Scientist: What surface does the binder cover on this target, a tyrosine-specific protein phosphatase domain-containing protein from Atribacteria? These are the starting sequences.

Target: MSACHKNPTVLFGKLYLCGLSGWEKLVEEGVEVLVPLDHLPGGVWELGFRGEIMYIPILDGYILPEDVLEHYVNVLIKRLEEGKRVGVFCIGGHGRTGYLAGALLYTWRDIKDPIAYLRENYCPYAVETNVQVEALMHYTGEPGLSKYLR

Minibinder, 70 residues: MSERAKEIMKEIENGVYFYESEDGKIKIYAFQMENGVYSSIVELPFYTRYNFADTAEEIAELVEEFLNEQ

Folding the sequences together gives this model.
């Protein structure tokens, strides 16, 4: 069976990143907040999930409006600071997952180059498109992220 | 538990709790599913939040917490 990022990566003990194929593992690991960015997985209640799903569909290769991104980042940081485990995933776990995780890491952990961090610690293909890089440049105010433009 | 949360809990137990904001941008449903699990759905312009819990009290408190943050 094809499985992109089916084993979640854990950052800072609380932030779980994967592709769609890893969503059941998030539940098995005790993640309390699921953040699907593409498909809402069916059957989460059949796996005994009790907790929160923040369903944010993003078109493949695209982004959220910046005010929506900022709102979601703040909500998710509140969950992380309450001690909750948060799992973010799209289909492949690369572009959209990296885009949201990059904004989170910048804001939550003051990581100035979240793309480098994600590419070194999660996935070398994190943040796939120029649109996503540009959005992170604008969101963070870090002009050095332009080096990731293709 | 606050009086607002108690009212929400009673509406869940009597059927479905429903809320819509004045501008129509927020809709909330809370109910017991046929399998016995309690759930809420918060519909927002760009995303949806779901919660799943074992009791109506838990769901009512989560709904009130969301409403208080608005």
């Amino acid at each position: 069976m094809s499985a992109c990022h089916k084993n979640p990566t854990v950052l800072f003990g609380k932030l779980y990143l994967c592709g769609l194929s890893g969503w059941e593992k998030l539940v098995e690991e005790g993640v309390e907040v699921l953040v699907p960015l593409d498909h809402l997985p069916g059957g989460v209640w059949e796996l005994g999930f009790r907790g929160e799903i923040m369903y944010i569909p993003i078109l493949d290769g695209y982004i959220l409006p910046e005010d929506v991104l900022e709102h979601y980042v703040n909500v998710l940081i509140k969950r992380l600071e309450e001690g909750k485990r948060v799992g973010v995933f799209c289909i492949g776990g690369h572009g959209r997952t990296g885009y949201l995780a990059g904004a989170l890491l910048y804001t939550w952990r003051d990581i100035k180059d979240p793309i480098a961090y994600l590419r070194e610690n999660y996935c070398p293909y994190a943040v796939e498109t120029n649109v996503q890089v540009e959005a992170l440049m604008h969101y963070t105010g870090e002009p050095g992220l332009s080096k990731y433009l293709r | 538990m606050s009086e607002r949360a108690k009212e929400i809990m009673k509406e869940i137990e009597n059927g479905v709790y429903f809320y819509e904001s004045e501008d129509g941008k927020i809709k909330i449903y809370a109910f017991q599913m046929e399998n016995g699990v309690y759930s809420s759905i918060v519909e927002l312009p760009f995303y949806t939040r779901y919660n799943f819990a074992d009791t109506a009290e838990e769901i009512a408190e989560l709904v009130e917490e969301f409403l208080n943050e608005q």

Colleague: It covers an exposed strand, target G51 to Y55, with the neighbouring loops and helices. The binder's fourth strand pairs with it through backbone hydrogen bonds. All the structures are modelled, so every effect on binding is a prediction.

Scientist: What is the effect of the first trial, T48W in that fourth strand?

Colleague: Unfavourable: predicted binding suffers, so the starting design remains the current lead. Tryptophan keeps the backbone hydrogen bond to target Y55 and adds contact with target Y55 and P57. Those gains don't explain the decline.

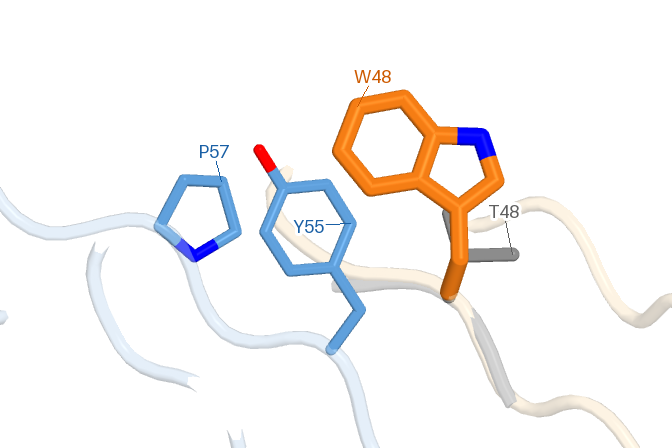
T48W beside target Y55 and P57, with the old side chain gray, the new one orange and target residues blue. Here and below, any dashes link polar atoms that lie close in one sampled model; the description keeps to bonds found in a majority of the models.

Scientist: Does F46L/R49A/A53P/D54E raise binding?

Colleague: No, it lowers predicted binding sharply, and no reliable complex emerges. In the lead, binder F46 rests on target V68 and binder D54 forms a salt bridge with target R50. Both are altered, and proline may distort the fourth strand, but the causes can't be separated.

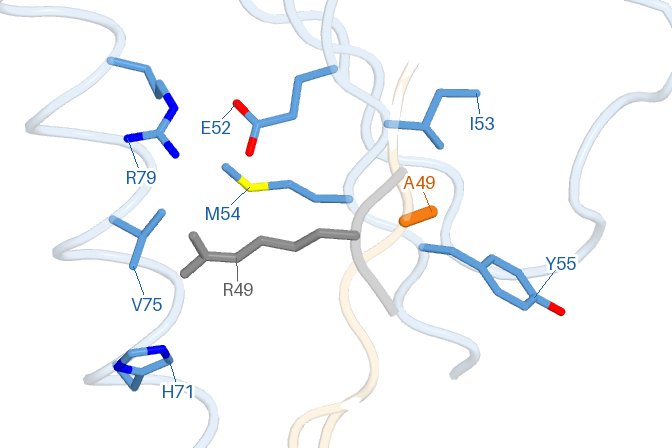
R49A laid onto the earlier pose, near target E52, M54, V75 and R79.

Scientist: How does Y50R/F52Y/E65G/E69R affect affinity?

Colleague: Predicted affinity falls steeply, and the binder's placement is uncertain. Arginine puts a charge where binder Y50 meets hydrophobic target L40 and I53, and E69R removes the acid paired with target K78. Glycine may also loosen the binder's second helix.

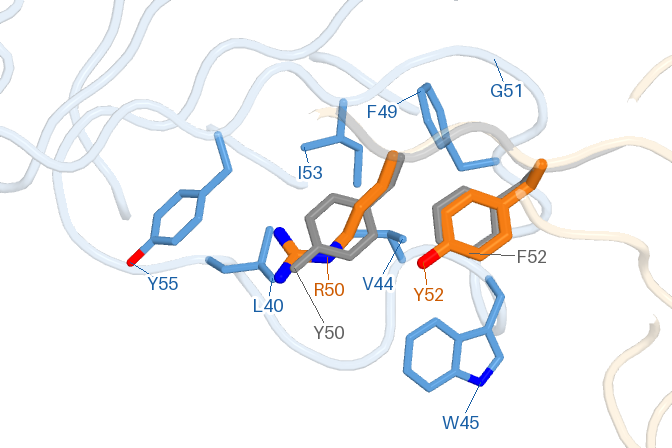
F52Y and Y50R laid onto the earlier pose, near target L40, W45, F49 and I53.

Scientist: True or false: L44T/R49S/Y50I/F52Y costs some binding.

Colleague: False; it gains predicted binding and becomes the current lead. Binder R49 sat near the like-charged target R79, whereas serine hydrogen-bonds to target E52. Binder I50 still meets target L40, Y52 keeps the phenylalanine's contacts, including target W45 and F49, and T44 makes no lasting contact. Binder Y47 loses its hydrogen bond to target H71 but reaches target M54 and V75. Relieving the repulsion may help, though no change is isolated.

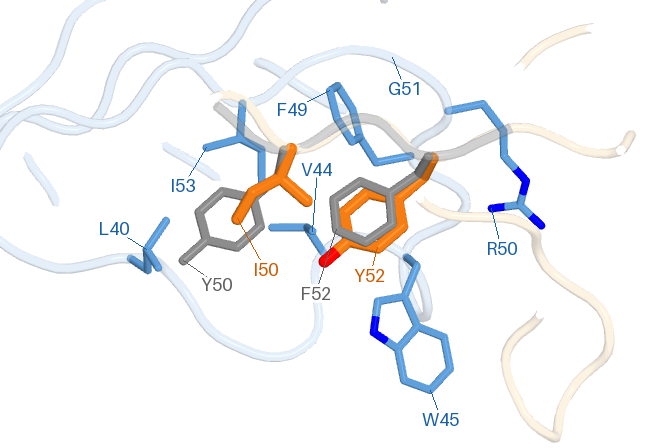
F52Y and Y50I with target L40, W45, F49 and I53.

Scientist: How would you characterise E65K, in the second helix?

Colleague: Favourable: predicted binding improves, and the change is carried forward. The glutamate lay close to target E82, another acid, while lysine forms a salt bridge with it. Turning repulsion into attraction is the likely reason.

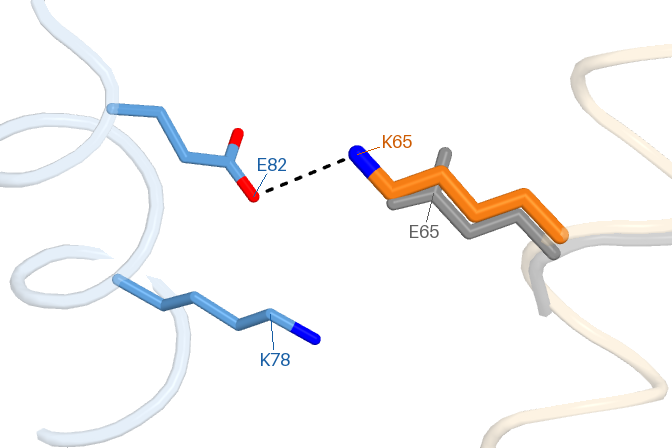
E65K with target K78 and E82.

Scientist: Is binding any higher with S39R/F46Y/E64D?

Colleague: It is, in the prediction, so all three join the current lead. Binder Y46, in the loop before the fourth strand, lies against target V68 and H71 as phenylalanine did. Binder R39 only grazes target W45, and D64 has no steady partner. These contacts leave the gain unexplained.

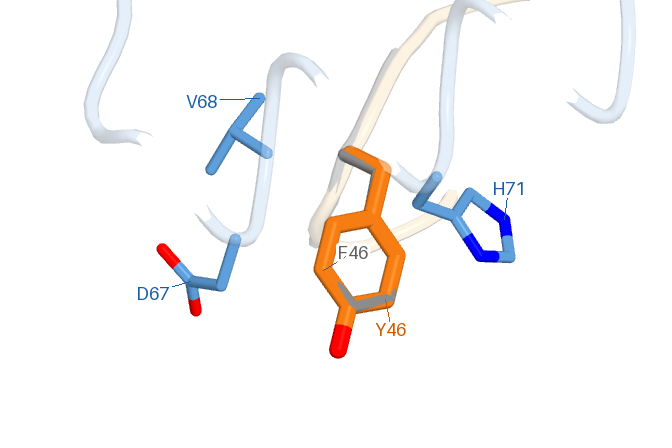
F46Y with target D67, V68 and H71.

Scientist: What happens to affinity with T48D/S49A/I50V/N51W, all in the fourth strand?

Colleague: Computed affinity decreases greatly. The backbone pairing holds, and binder W51 adds a hydrogen bond to target E52. However, A49 gives up serine's bond to that residue, and the shorter V50 no longer reaches target L40. Strand pairing apparently needs side-chain support.

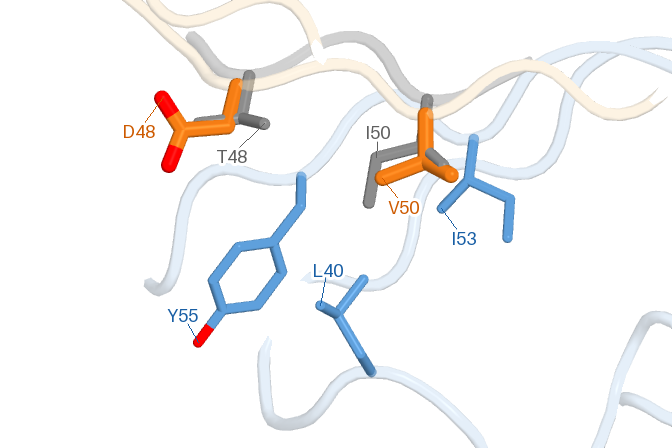
I50V and T48D with target L40, I53 and Y55.

Scientist: Is it true that Y46N would cost binding?

Colleague: True, much of the predicted binding is lost. Asparagine still touches target H71 but leaves V68, and neighbouring binder Y47 loses target V75. This single change suggests that a small polar side chain can't replace the ring's cover of that helix.

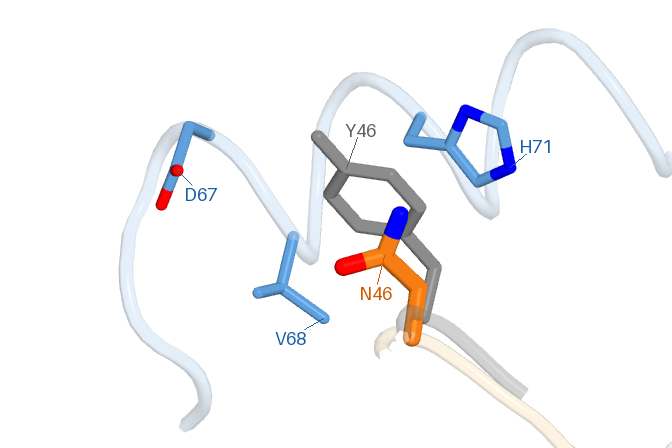
Y46N with target D67, V68 and H71.

Scientist: What effect does V37M/Y47L/D54Y/E69K have?

Colleague: A very unfavourable one on predicted binding, with no dependable pose. The changes remove the acids paired with target R50 and K78, enlarge binder V37 beside target R50, and take away the ring that meets target M54, H71, Y72 and V75. Any of these could matter.

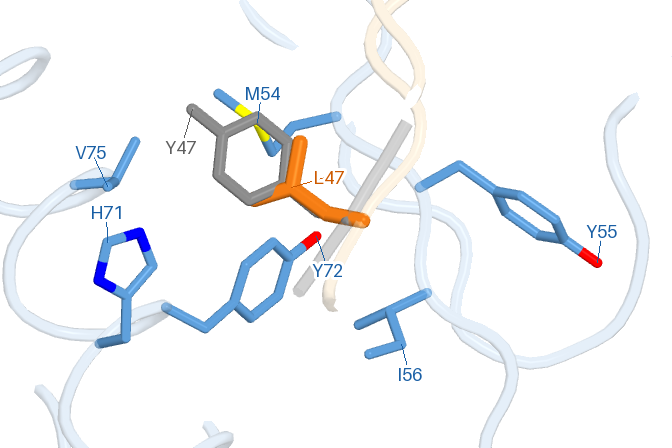
Y47L laid onto the earlier pose, near target M54, H71, Y72 and V75.

Scientist: Does S49R/I50E/Y52F increase binding?

Colleague: It doesn't; modelled binding drops a long way. Binder R49 forms a salt bridge with target E52 but again approaches target R79. Binder E50 loses target L40, F52 loses target V44, and Y47 loses target M54 and V75. The new bridge seemingly can't offset the repulsion and lost hydrophobic contact.

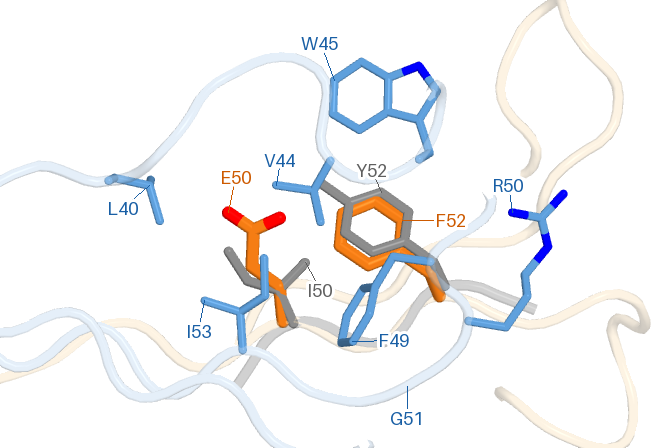
Y52F and I50E with target L40, V44, W45 and F49.

Scientist: How does affinity respond to V37M/Y47A/N51D/Y52F?

Colleague: It is predicted to decrease heavily, and the binder has no clear placement. Alanine strips away binder Y47's broad contact with the target helix, and N51D sets an acid beside target E52. Both are plausible causes, but neither is tested alone.

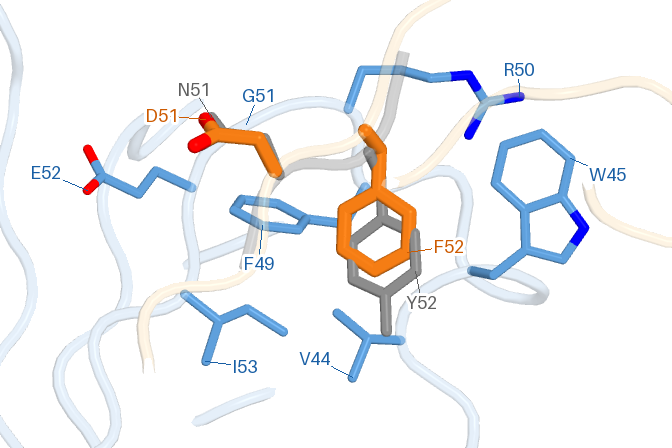
Y52F and N51D near target W45, F49 and E52.

Scientist: True or false: the loop change N35Q sacrifices binding.

Colleague: False; predicted binding stays about the same, and the lead is unchanged. Asparagine only brushes target W45. Glutamine has no lasting contact, while binder V37 now meets that tryptophan. Position 35 appears peripheral.

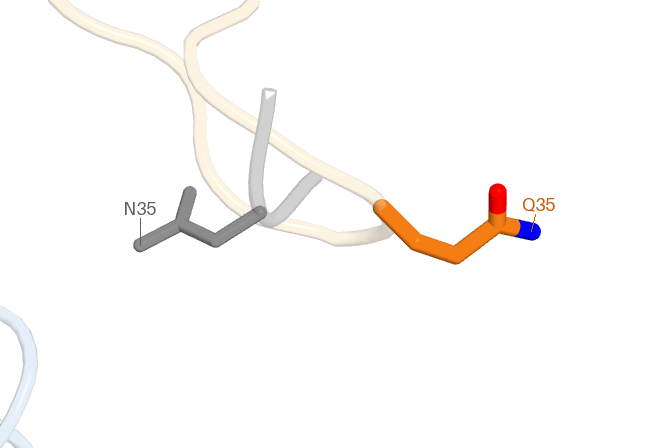
N35Q with the old binder laid onto the new pose and no target residue close enough to draw.

Scientist: What about the effect of M33L/Y46F/I50F/Y52F?

Colleague: Predicted binding suffers badly. Binder L33 still meets target W45, the other contacts at these positions persist, and F50 and F52 both add target I53. The contacts don't account for the loss, and with four changes together the missing tyrosine hydroxyls can't be singled out.

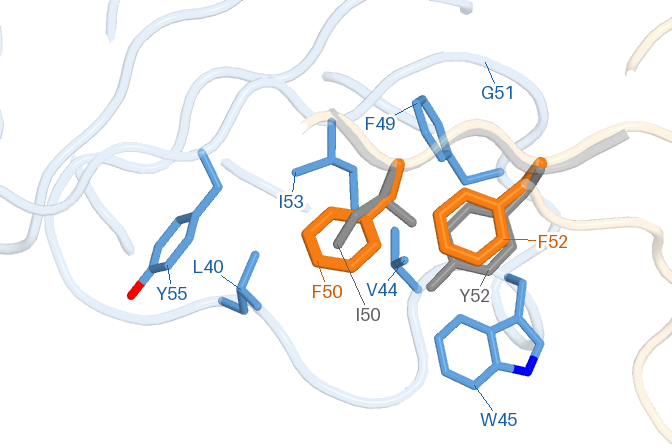
Y52F and I50F with target L40, W45, F49 and I53.

Scientist: Does V37A/Y46S/T48I strengthen binding?

Colleague: No, it is expected to weaken it greatly. Binder I48 keeps the backbone bond to target Y55, but S46 loses target V68, as asparagine did. Binder A37 trades target R50 for W45, which binder M33 no longer touches. The smaller side chains probably leave the surface less well covered.

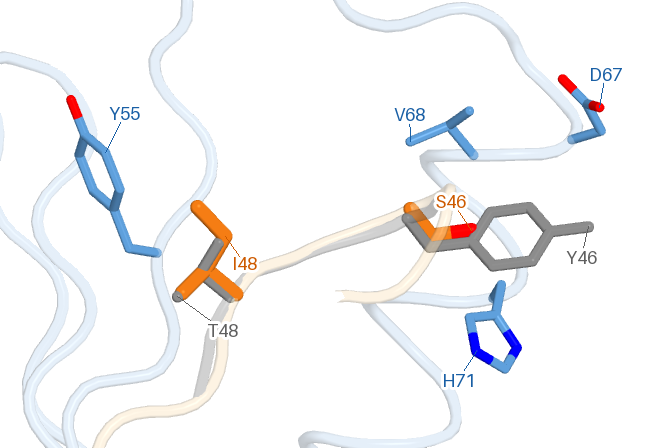
Y46S and T48I with target Y55, V68 and H71.

Scientist: Where does Y46D/D54N/K65A take affinity?

Colleague: Far down, by prediction, with no trustworthy complex. It removes the charges that pair with target R50 and E82, and replaces the ring over target V68 with an acid near target D67. All could contribute.

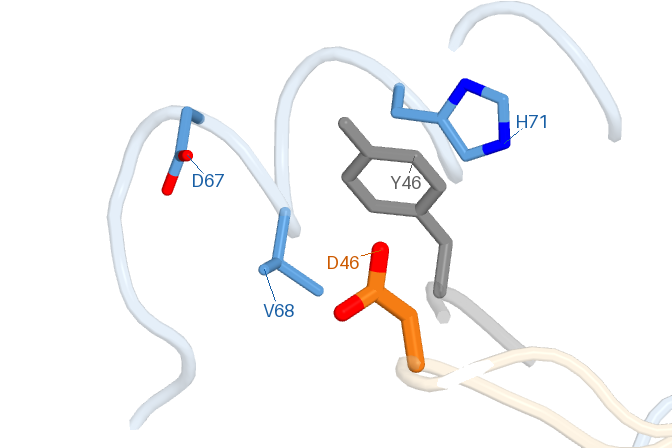
Y46D laid onto the earlier pose, near target D67, V68 and H71.

Scientist: True or false: Y46M/Y47F/N51Q gives up binding.

Colleague: True; the predicted loss is large and the pose is unresolved. Both binder tyrosines against the target helix change, and the side chain beside target E52 lengthens. Hydrophobic character alone may not be enough here, though the individual effects are unknown.

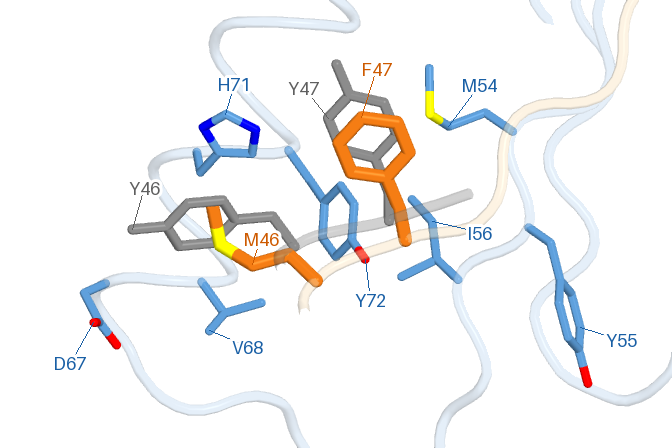
Y47F and Y46M laid onto the earlier pose, near target M54, V68, H71 and Y72.

Scientist: Which design is best overall?

Colleague: The one carrying S39R/L44T/F46Y/R49S/Y50I/F52Y/E64D/E65K. It is predicted to bind far better than the start, with a confidently modelled interface.

Its sequence: MSERAKEIMKEIENGVYFYESEDGKIKIYAFQMENGVYRSIVETPYYTSINYADTAEEIAELVDKFLNEQ

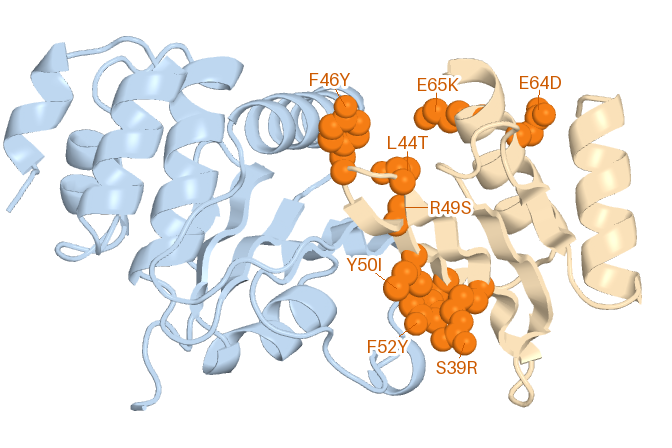
The whole final complex, target pale blue and binder pale orange, with side chains that differ from the start as orange spheres.

Scientist: So what does this target want from a binder?

Colleague: The predictions favor a strand whose positions 48, 50 and 52 pair with the backbone of target Y55, I53 and G51. Around it, they favor binder tyrosines at 46 and 47 over the helix bearing target V68 and H71, isoleucine at 50 against target L40, and tyrosine at 52 against target V44, W45 and F49. Small polar side chains suit binder 49 and 51, beside target E52. Complementary charges complete the site, with binder D54, K65 and E69 facing target R50, E82 and K78, respectively.

They disfavor asparagine at binder 46, tryptophan at 48 and glutamate at 65, each compared through a single change. Shrinking binder 47, putting a charge at 50 and placing arginine at 49 also look unwise, though that evidence comes from combined changes.